# Fitting an antibody to a charged helical surface

How does an antibody grip a surface that is comfortable in water? Our target, a coiled coil domain-containing protein from Rhodobacterales, presents helices crowded with acids, bases and glutamines. Covering these groups strips away their water, and a side chain that approaches an opposite charge may find a like charge next door.

Target sequence: MMDKDTYEKKLQAQLDQWQAEIEKLQAQAREATADMQGKYQEQIRELREKRDEMEAQYRKIHAAGADAWQDFKTGADKAWDDMATAMKSAWSRFG

Starting antibody variable domains: VH: QVQLQESGPGLVAPSQSLSITCTVSGFSLTDYSVNWVRQPPGKGLEWLGMISLAGITLYNSALKSRLSISKDNSKSQVFLKMNSLHTDDTARYYCARTTILIMDYWGQGTTLTVSS VL: DIVLTQSPASLSASVGETVTITCRASGNIDDRLAWYQQKQGKSPQLLVYYADSLADGVPSRFSGSGSGTQYSLKINSLQPEDFGSYYCQHYDDFPYTFGGGTKLEIK

Predicted complex (target, then binder):
């Protein structure tokens, strides 16, 4: 069974990596043609929204005590899956 | 015990290249991103770039053509290279560990002076 | 690029006073703002993240506030060790930028 500190550290690392990936897509968008820039920005907005939800779940877990944090785990796992799916789709579309 | 320590040449002539090494301990470079920041004498902080835990690099757009960041996870080292130095590049150079984009631990910094 | 404008650029205050430093962003940064303290000749140190969360070990006389484009750092009951420079930084979107700094000096 994963404890709170280990789960929290995995969330921290993955959020940091996902943010770097979003920023890479933003850099690509700046170099894209005018036709493609709108598609990039639409995708980046979606990724940022899902990143924001994941950050909110992280903050709930970080603030929770060792006995209470599991109440938030299901929401964090769902936000994780949503973000992972969206990131994979973005790279498939624009990678 | 998280520690970062920068090591660089100190004094370099204009048009030459800079190479600074950040040696880290107390954490793994496979778990954290590292950012580079500089501070000219008497001036504020300027973000230079970063390398993510998986190796994605991002650079300050004004300096991108001259910067290269790399790392060796097994040696716990991050490298900053900057080409075509100007006297305006005189500054203290810092590396910092990043968690969720926040620089929670900084090295002591190393001073670079660019002078003929 | 998001530009952060800090004010004031410098501030003189006495021990025991309460001071407030502001940071205005050129666009919404959605509370993704950190404050750093840099004492003379030292590296910056994290004080506040997410606009209002204190970093571990930071005295409770420090507090952050704000939202959207307007942010503040408040230092209650100023102590001798609080003199130095303060920088805000956003981390909402690439590139990450710092404010110009506020130098806090003893009066």
């Amino acid at each position: 069974m994963m404890d709170k500190d280990t789960y929290e550290k995995k969330l921290q690392a993955q959020l940091d990596q996902w943010q770097a990936e979003i920023e890479k897509l933003q850099a690509q968008a700046r170099e894209a043609t005018a036709d493609m820039q709108g598609k990039y920005q639409e995708q980046i907005r979606e990724l940022r929204e899902k990143r924001d939800e994941m950050e909110a779940q992280y903050r709930k877990i970080h603030a929770a005590g060792a006995d209470a944090w599991q109440d938030f785990k299901t929401g964090a796992d769902k936000a994780w899956d949503d973000m992972a799916t969206a990131m994979k789709s973005a790279w498939s579309r624009f990678g | 015990q998280v520690q970062l320590q920068e090591s660089g040449p100190g004094l370099v002539a204009p048009s030459q290249s800079l190479s600074i090494t950040c040696t880290v301990s107390g954490f793994s470079l496979t778990d954290y991103s590292v950012n580079w920041v500089r501070q000219p004498p008497g001036k504020g902080l300027e973000w230079l770039g970063m390398i993510s835990l998986a190796g994605i690099t991002l650079y300050n757009s004004a300096l991108k053509s001259r910067l290269s960041i790399s790392k060796d996870n097994s040696k716990s080292q991050v490298f900053l290279k900057m080409n075509s130095l100007h006297t305006d590049d005189t500054a203290r150079y810092y590396c910092a560990r990043t968690t969720i984009l926040i620089m929670d631990y900084w090295g002591q910094g190393t001073t670079l002076t660019v002078s003929s | 690029d998001i530009v952060l404008t800090q004010s004031p650029a410098s501030l003189s205050a006495s021990v025991g006073e309460t001071v407030t430093i502001t940071c205005r962003a050129s666009g919404n940064i959605d509370d993704r703002l950190a404050w750093y303290q840099q004492k003379q000749g030292k590296s910056p140190q994290l004080l506040v993240y997410y606009a209002d969360s204190l970093a571990d070990g930071v005295p409770s006389r420090f507090s952050g506030s704000g939202s959207g484009t307007q942010y503040s750092l408040k230092i209650n009951s100023l102590q001798p060790e609080d003199f130095g420079s303060y920088y805000c930084q956003h981390y909402d979107d690439f590139p990450y930028t710092f404010g110009g700094g506020t130098k806090l000096e003893i009066k």

Structures and binding changes alike come from a prediction model, not from measurement. Binder residues are labelled heavy or light, and numbering runs sequentially along each chain. Each step modifies the running best, initially the starting antibody.

## Step 1

Problem: Comment on whether heavy Leu58Asp with light Pro95Lys favours or disfavours binding.

Solution: The pair strongly disfavours predicted binding. Heavy Leu58 rests against target Glu23 and Lys24, while light Pro95 has no steady contact. The variant cannot be placed reliably, so we can only speculate: a short acid may repel target Glu23, or losing proline may loosen the light-chain loop. We keep the starting design.

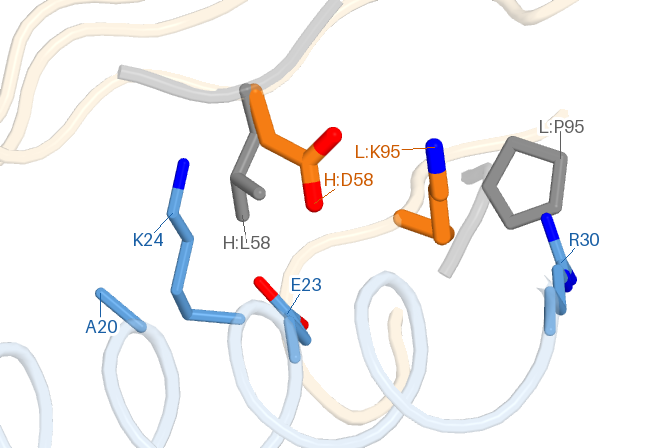
Heavy Leu58Asp and light Pro95Lys, laid onto the earlier pose, with old side chains gray, new ones orange, and target Ala20, Glu23, Lys24 and Arg30 blue. In every panel, a dashed line is a polar contact in that particular model; a bond that most other predictions lack is treated as absent in the text.

## Step 2

Problem: Does heavy Met50Trp cost us anything in binding?

Solution: Yes, much predicted binding is lost. Heavy Met50 only grazes target Ala20, and with tryptophan no dependable arrangement emerges. Perhaps the rigid rings cannot fit where a flexible chain does. Methionine stays.

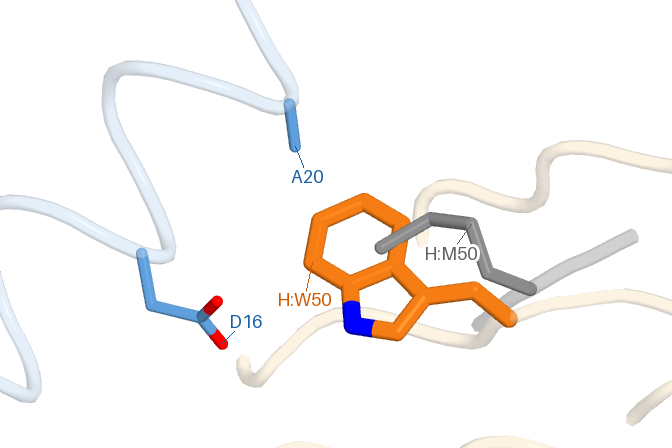
Heavy Met50Trp beside target Asp16 and Ala20.

## Step 3

Problem: Would the antibody bind better or worse after heavy Ile56Val and light Phe94Tyr?

Solution: Worse, the model predicts. Heavy Ile56 lies against target Ala20, Glu21 and Lys24; light Phe94 touches target Glu23 and makes a backbone hydrogen bond to Arg30. One mutation removes a carbon and the other adds a hydroxyl, but the variant's placement is uncertain and neither can be singled out. We discard both.

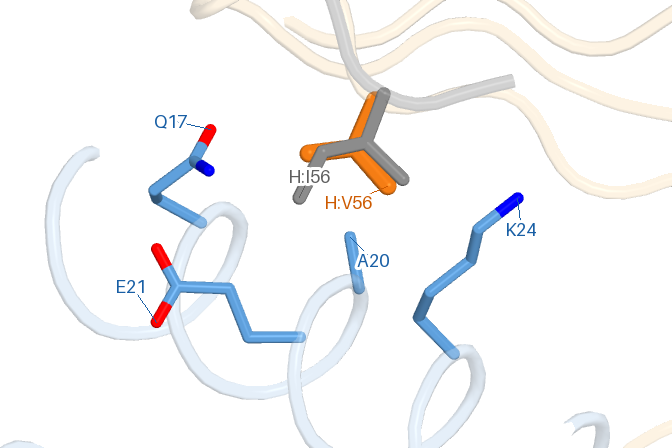
Heavy Ile56Val with target Gln17, Ala20, Glu21 and Lys24.

## Step 4

Problem: Is the heavy Leu101Arg variant going to bind worse?

Solution: No, it is predicted to bind better. In the third heavy-chain binding loop, leucine leans on target Gln19. Arginine keeps that contact and adds a salt bridge to target Glu55, a backbone hydrogen bond to Asp16 and packing against Arg51. Reaching the acid plausibly outweighs sitting near another positive charge. This becomes the running best.

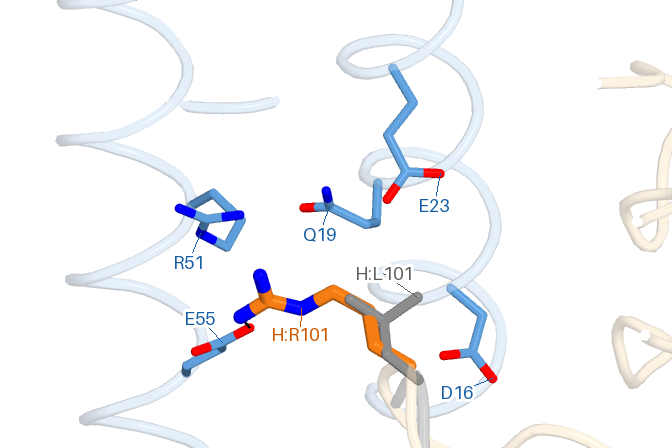
Heavy Leu101Arg among target Asp16, Gln19, Arg51 and Glu55.

## Step 5

Problem: Do heavy Leu58Gln and Ile100Phe together favour or disfavour binding?

Solution: They disfavour modelled binding. Heavy Gln58 scarcely reaches target Glu23 and loses Lys24. Heavy Phe100 still covers target Gln12, Leu15 and Tyr58, but gives up Glu55 and the backbone hydrogen bond to Asp16. The second heavy-chain loop also releases target Gln17. Either mutation could be responsible, and neither is kept.

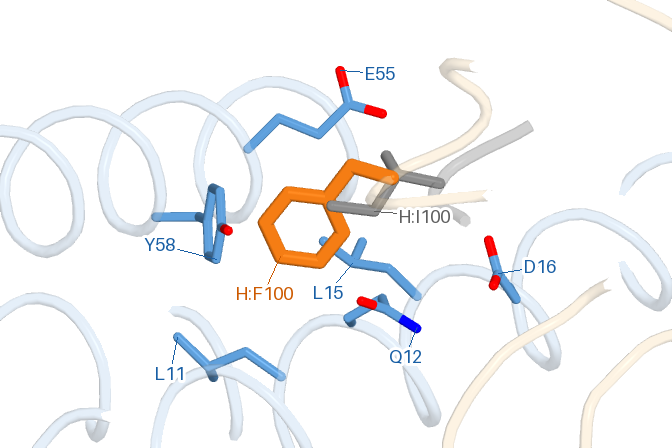
Heavy Ile100Phe with target Gln12, Leu15, Asp16, Glu55 and Tyr58.

## Step 6

Problem: Does heavy Ile100Met cost us any binding?

Solution: No cost; computed binding holds. Like isoleucine, methionine nestles against target Gln12, Leu15, Glu55 and Tyr58, retaining the backbone hydrogen bond to Asp16. This partly nonpolar patch seems to accept either shape. Without a gain, the running best stands.

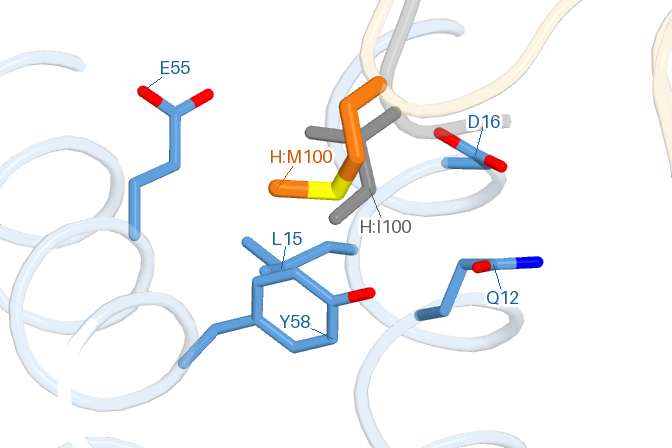
Heavy Ile100Met with target Gln12, Leu15, Asp16, Glu55 and Tyr58.

## Step 7

Problem: Would binding be better or worse after heavy Tyr32Leu and Arg101Phe?

Solution: Far worse, by prediction. Heavy Phe101 lies against target Leu15, Gln19, Arg51 and Glu55, but loses the Glu55 salt bridge and the backbone bond to Asp16. Heavy position 32 trades glancing contacts with target Lys9 and Gln12 for one with Asp16. Covering an acid without pairing its charge is a likely penalty, though the mutations are not separated. We keep neither.

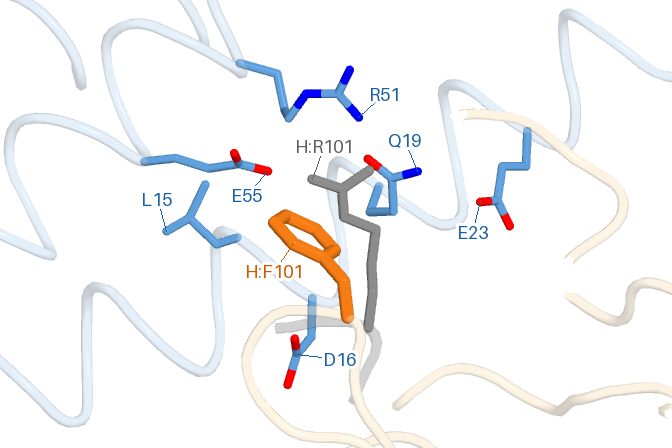
Heavy Arg101Phe among target Leu15, Gln19, Arg51 and Glu55.

## Step 8

Problem: Is the heavy Ile100Leu variant going to bind worse?

Solution: No, about equally in the model. Leucine retains target Gln12, Leu15 and Tyr58 and the backbone bond to Asp16. It misses target Glu55, suggesting that this particular packing contact is dispensable. The running best is unchanged.

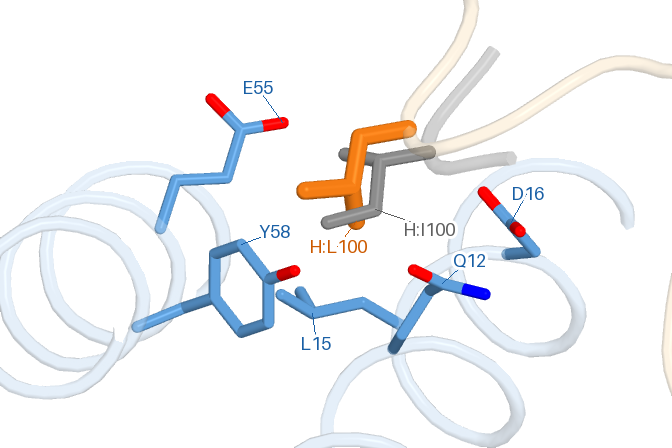
Heavy Ile100Leu with target Gln12, Leu15, Asp16, Glu55 and Tyr58.

## Step 9

Problem: Comment on whether heavy Leu58Ile with heavy Ile100Met favours or disfavours binding.

Solution: The pair favours predicted binding. Heavy Ile58 keeps target Glu23 but loses Lys24, while heavy Met100 keeps its predecessor's contacts except target Glu55. Elsewhere, light Asp93 gains a salt bridge to target Arg51, and light Tyr96 lets go of target Glu23.

Methionine alone is neutral in step 6, which points to heavy Ile58 or the combination, although these mixed contact changes offer no clear explanation. Both mutations enter the running best.

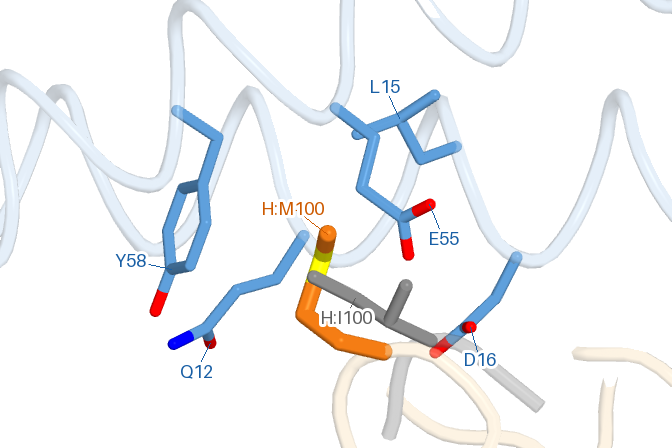
Heavy Ile100Met beside target Gln12, Leu15, Asp16, Glu55 and Tyr58.

## Step 10

Problem: Does heavy Ser52Gly cost us anything?

Solution: Yes, a large loss of binding is predicted. Serine hydrogen-bonds to target Gln17, whereas glycine merely brushes Asp16. Heavy Ala54 also loses its backbone bond to target Gln17, and light-chain contacts rearrange, breaking the salt bridge to target Arg51. Removing the side chain probably costs an anchor and makes the loop floppier. We reject glycine.

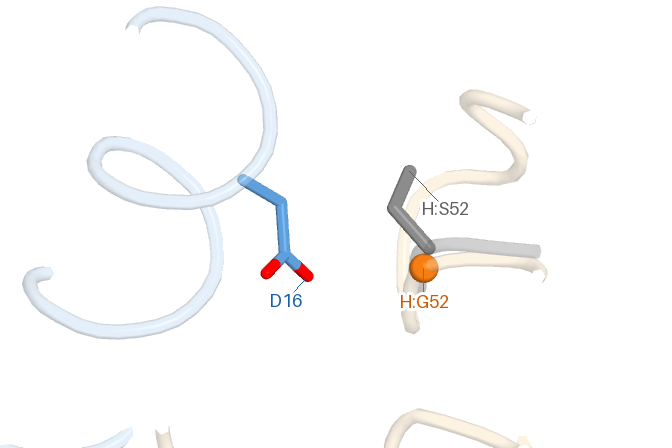
Heavy Ser52Gly near target Asp16, with the old binder laid onto the new pose.

## Step 11

Problem: Would the antibody bind better or worse after heavy Ser52Asn?

Solution: Better, according to the model. In place of serine's bond to target Gln17, asparagine sits against Ala20 and hydrogen-bonds to both its backbone and Glu23.

The antibody shifts: light Asp52 and Ser53 engage target Arg59, while heavy Leu53 exchanges target Ala13 for Ala20. An amide can donate and accept hydrogen bonds farther out than serine, which may support this new seating. The mutation joins the running best.

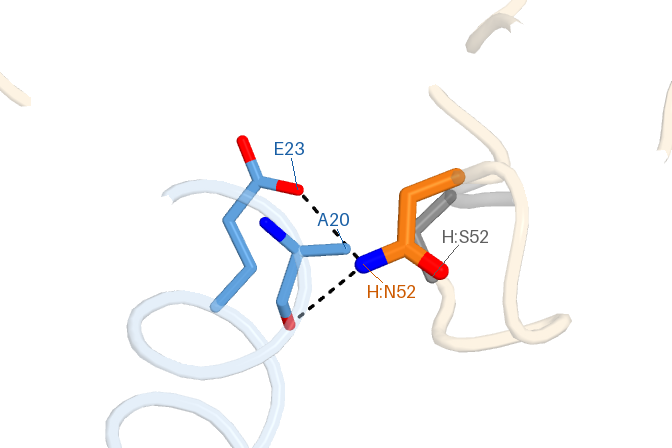
Heavy Ser52Asn near target Ala20 and Glu23, with the old binder laid onto the new pose.

## Step 12

Problem: Is the heavy Ile56Val variant going to bind worse?

Solution: No, it is expected to bind about equally. Both side chains touch target Lys24, so the extra carbon appears unnecessary. This cannot settle the blame in step 3, because the pose has since changed. Isoleucine stays.

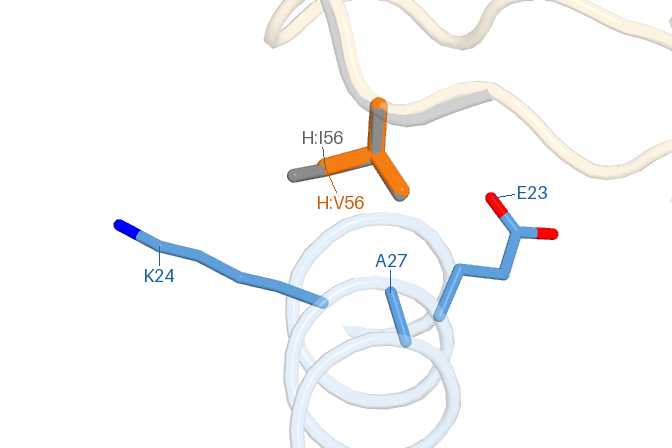
Heavy Ile56Val with target Glu23, Lys24 and Ala27.

## Step 13

Problem: Does heavy Thr99Lys favour or disfavour binding?

Solution: It does neither in the prediction. Lysine rests on target Gln12 as threonine does, and its charge finds no salt bridge. Heavy Leu53 loses target Asp16 and light Ser53 loses target Arg59, without evident penalty. We retain threonine.

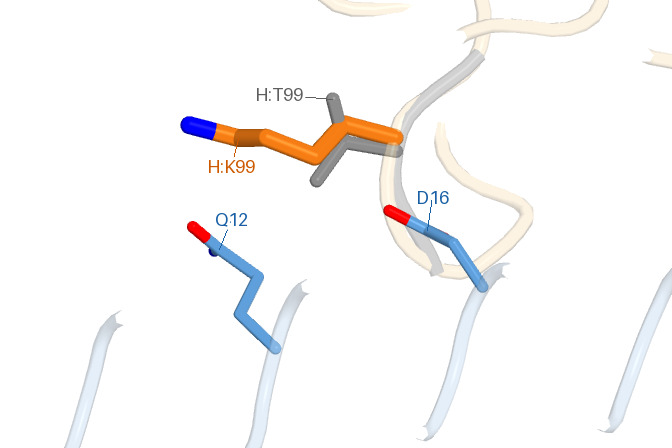
Heavy Thr99Lys beside target Gln12 and Asp16.

## Step 14

Problem: Does light Phe94Leu cost us any binding?

Solution: No, modelled binding holds. The ring lies against target Glu23 and Gln26, while leucine only skims Gln26. Other changes may compensate: heavy Met50 meets target Glu23, and heavy Thr99 hydrogen-bonds to target Gln12 and Asp16. The running best keeps phenylalanine.

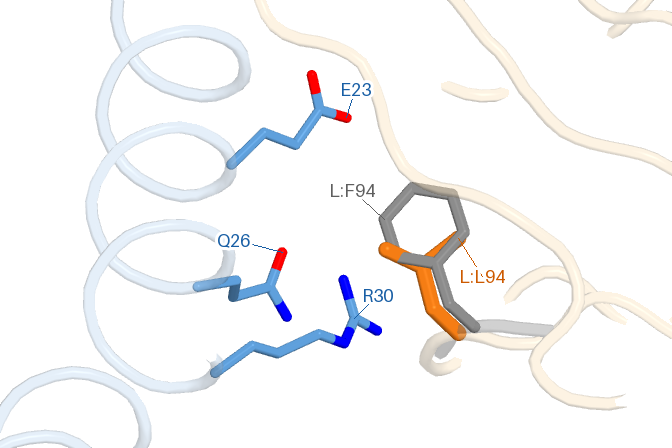
Light Phe94Leu with target Glu23, Gln26 and Arg30.

## Step 15

Problem: Would binding be better or worse after heavy Ser33Arg and Leu53Ser?

Solution: Much worse, as computed. Heavy Arg33 turns a faint contact with target Glu23 into a salt bridge. However, heavy Ser53 hardly reaches target Ala20, where leucine covers both Asp16 and Ala20, and heavy Ile58 loses target Glu23. The new charge pair apparently cannot repay the lost packing. Both mutations are dropped, their separate effects unknown.

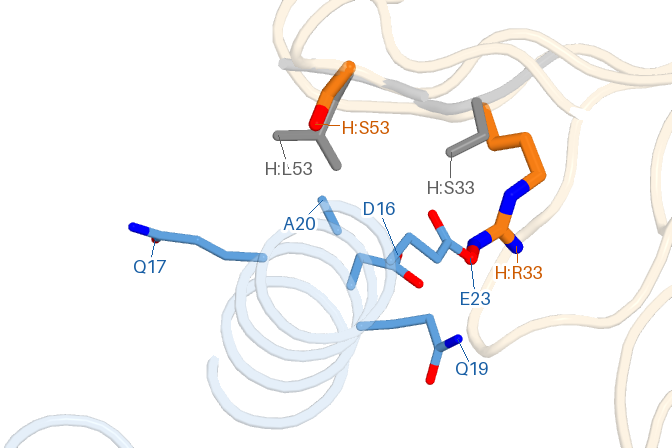
Heavy Leu53Ser and Ser33Arg with target Asp16, Ala20 and Glu23.

## Step 16

Problem: Is the variant with heavy Asn52Tyr and light Phe94Glu going to bind worse?

Solution: Yes, far worse in the model. Heavy Tyr52 spreads over target Gln19, Ala20 and Glu23 but lacks asparagine's hydrogen bonds. Light Glu94 trades ring packing for a salt bridge to target Arg30, bringing its charge close to target Glu23, as light Asp93 now does too. Lost bonds and crowded acids could each contribute. We keep neither mutation.

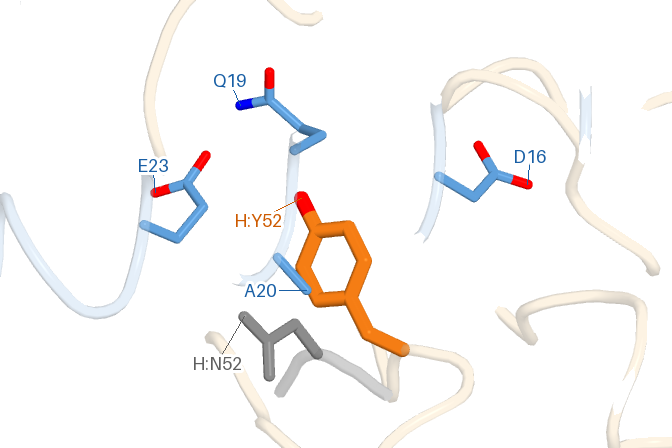
Heavy Asn52Tyr among target Asp16, Gln19, Ala20 and Glu23.

## Step 17

Problem: Comment on whether heavy Leu53Ile with light Ser53Arg favours or disfavours binding.

Solution: The pair strongly disfavours predicted binding. Heavy Ile53 exchanges packing at target Asp16 and Ala20 for contact with Ala13 and a backbone bond to Asp16. Light Arg53 replaces a hydrogen bond to target Arg59 with a nearby like charge. Repulsion is plausible, but the altered branching on the heavy chain may matter too. The running best stands.

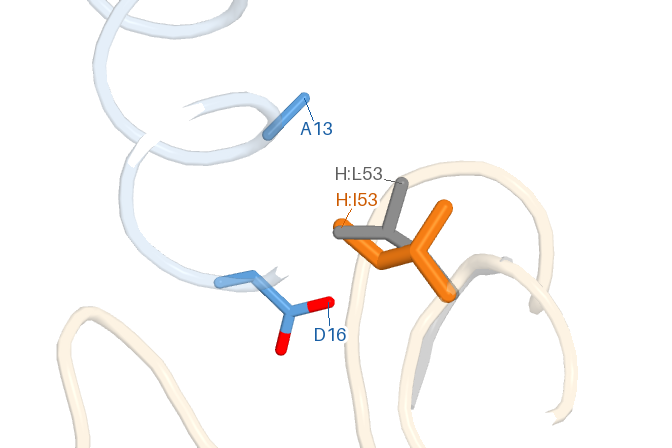
Heavy Leu53Ile near target Ala13 and Asp16, with the old binder laid onto the new pose.

## Step 18

Problem: Do heavy Ile58Glu and light Tyr50His cost us anything?

Solution: No, they gain predicted binding. Heavy Glu58 swaps packing against target Glu23 for a salt bridge with Arg30. Light Tyr50 touches target Glu55 and Arg59; histidine keeps Arg59 and adds a hydrogen bond to it. Light Tyr49 also meets target Arg59, although light Asp52 and Ser53 release it and light Asp92 loses its bridge to target Arg48.

The new arginine partnerships may explain the gain, but neither mutation earns sole credit. Compared with step 1, the acid at heavy 58 is longer and has a different companion mutation and pose. Both mutations are kept.

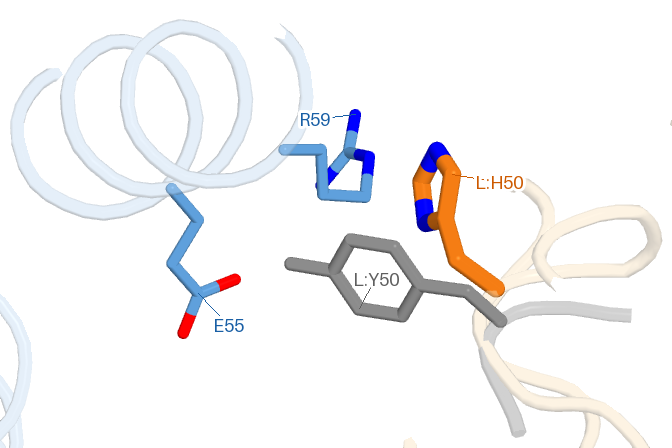
Light Tyr50His beside target Glu55 and Arg59.

## What this target asks of a binder

The overall best carries heavy Ser52Asn, Leu58Glu, Ile100Met and Leu101Arg, plus light Tyr50His. It is predicted to bind far better than the start, with a confidently modelled interface.

Final sequence: VH: QVQLQESGPGLVAPSQSLSITCTVSGFSLTDYSVNWVRQPPGKGLEWLGMINLAGITEYNSALKSRLSISKDNSKSQVFLKMNSLHTDDTARYYCARTTMRIMDYWGQGTTLTVSS VL: DIVLTQSPASLSASVGETVTITCRASGNIDDRLAWYQQKQGKSPQLLVYHADSLADGVPSRFSGSGSGTQYSLKINSLQPEDFGSYYCQHYDDFPYTFGGGTKLEIK

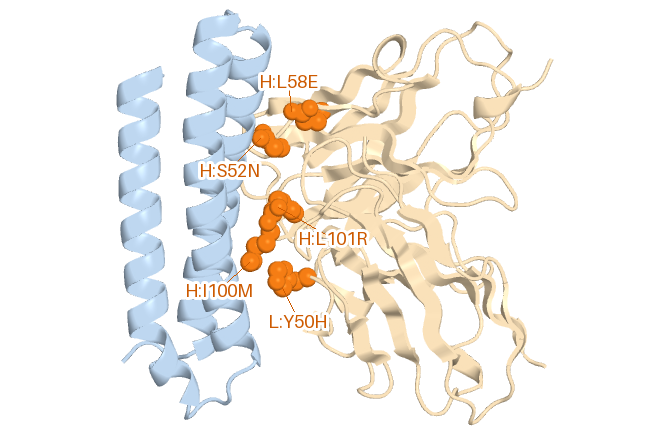
The final complex, with the target pale blue, the binder pale orange and side chains that differ from the start as orange spheres.

In the third heavy-chain loop, the predictions favour a nonpolar residue beside a long positive one. Isoleucine, leucine or methionine at heavy 100 covers target Gln12, Leu15 and Tyr58, while heavy Arg101 reaches target Glu55. In the second loop, they favour a compact hydrogen-bonding residue at heavy 52, with asparagine the best tried, supported by heavy Leu53 against target Ala20.

Around these, the favoured design pairs heavy Glu58 with target Arg30, light His50 with target Arg59, light Asp93 with target Arg48, and light Arg32 with target Asp52 and Glu55. The last two pairings are never tested by mutation. Heavy 56, heavy 99 and light 94 tolerate the single substitutions tried.

The predictions argue against tryptophan at heavy 50 and glycine at heavy 52. Less certainly, since the evidence comes from paired mutations, they discourage removing the charge at heavy 101, replacing heavy Leu53, or crowding target Glu23 or Arg59 with like charges. Judge each new salt bridge together with the packing and hydrogen bonds that the variant gives up.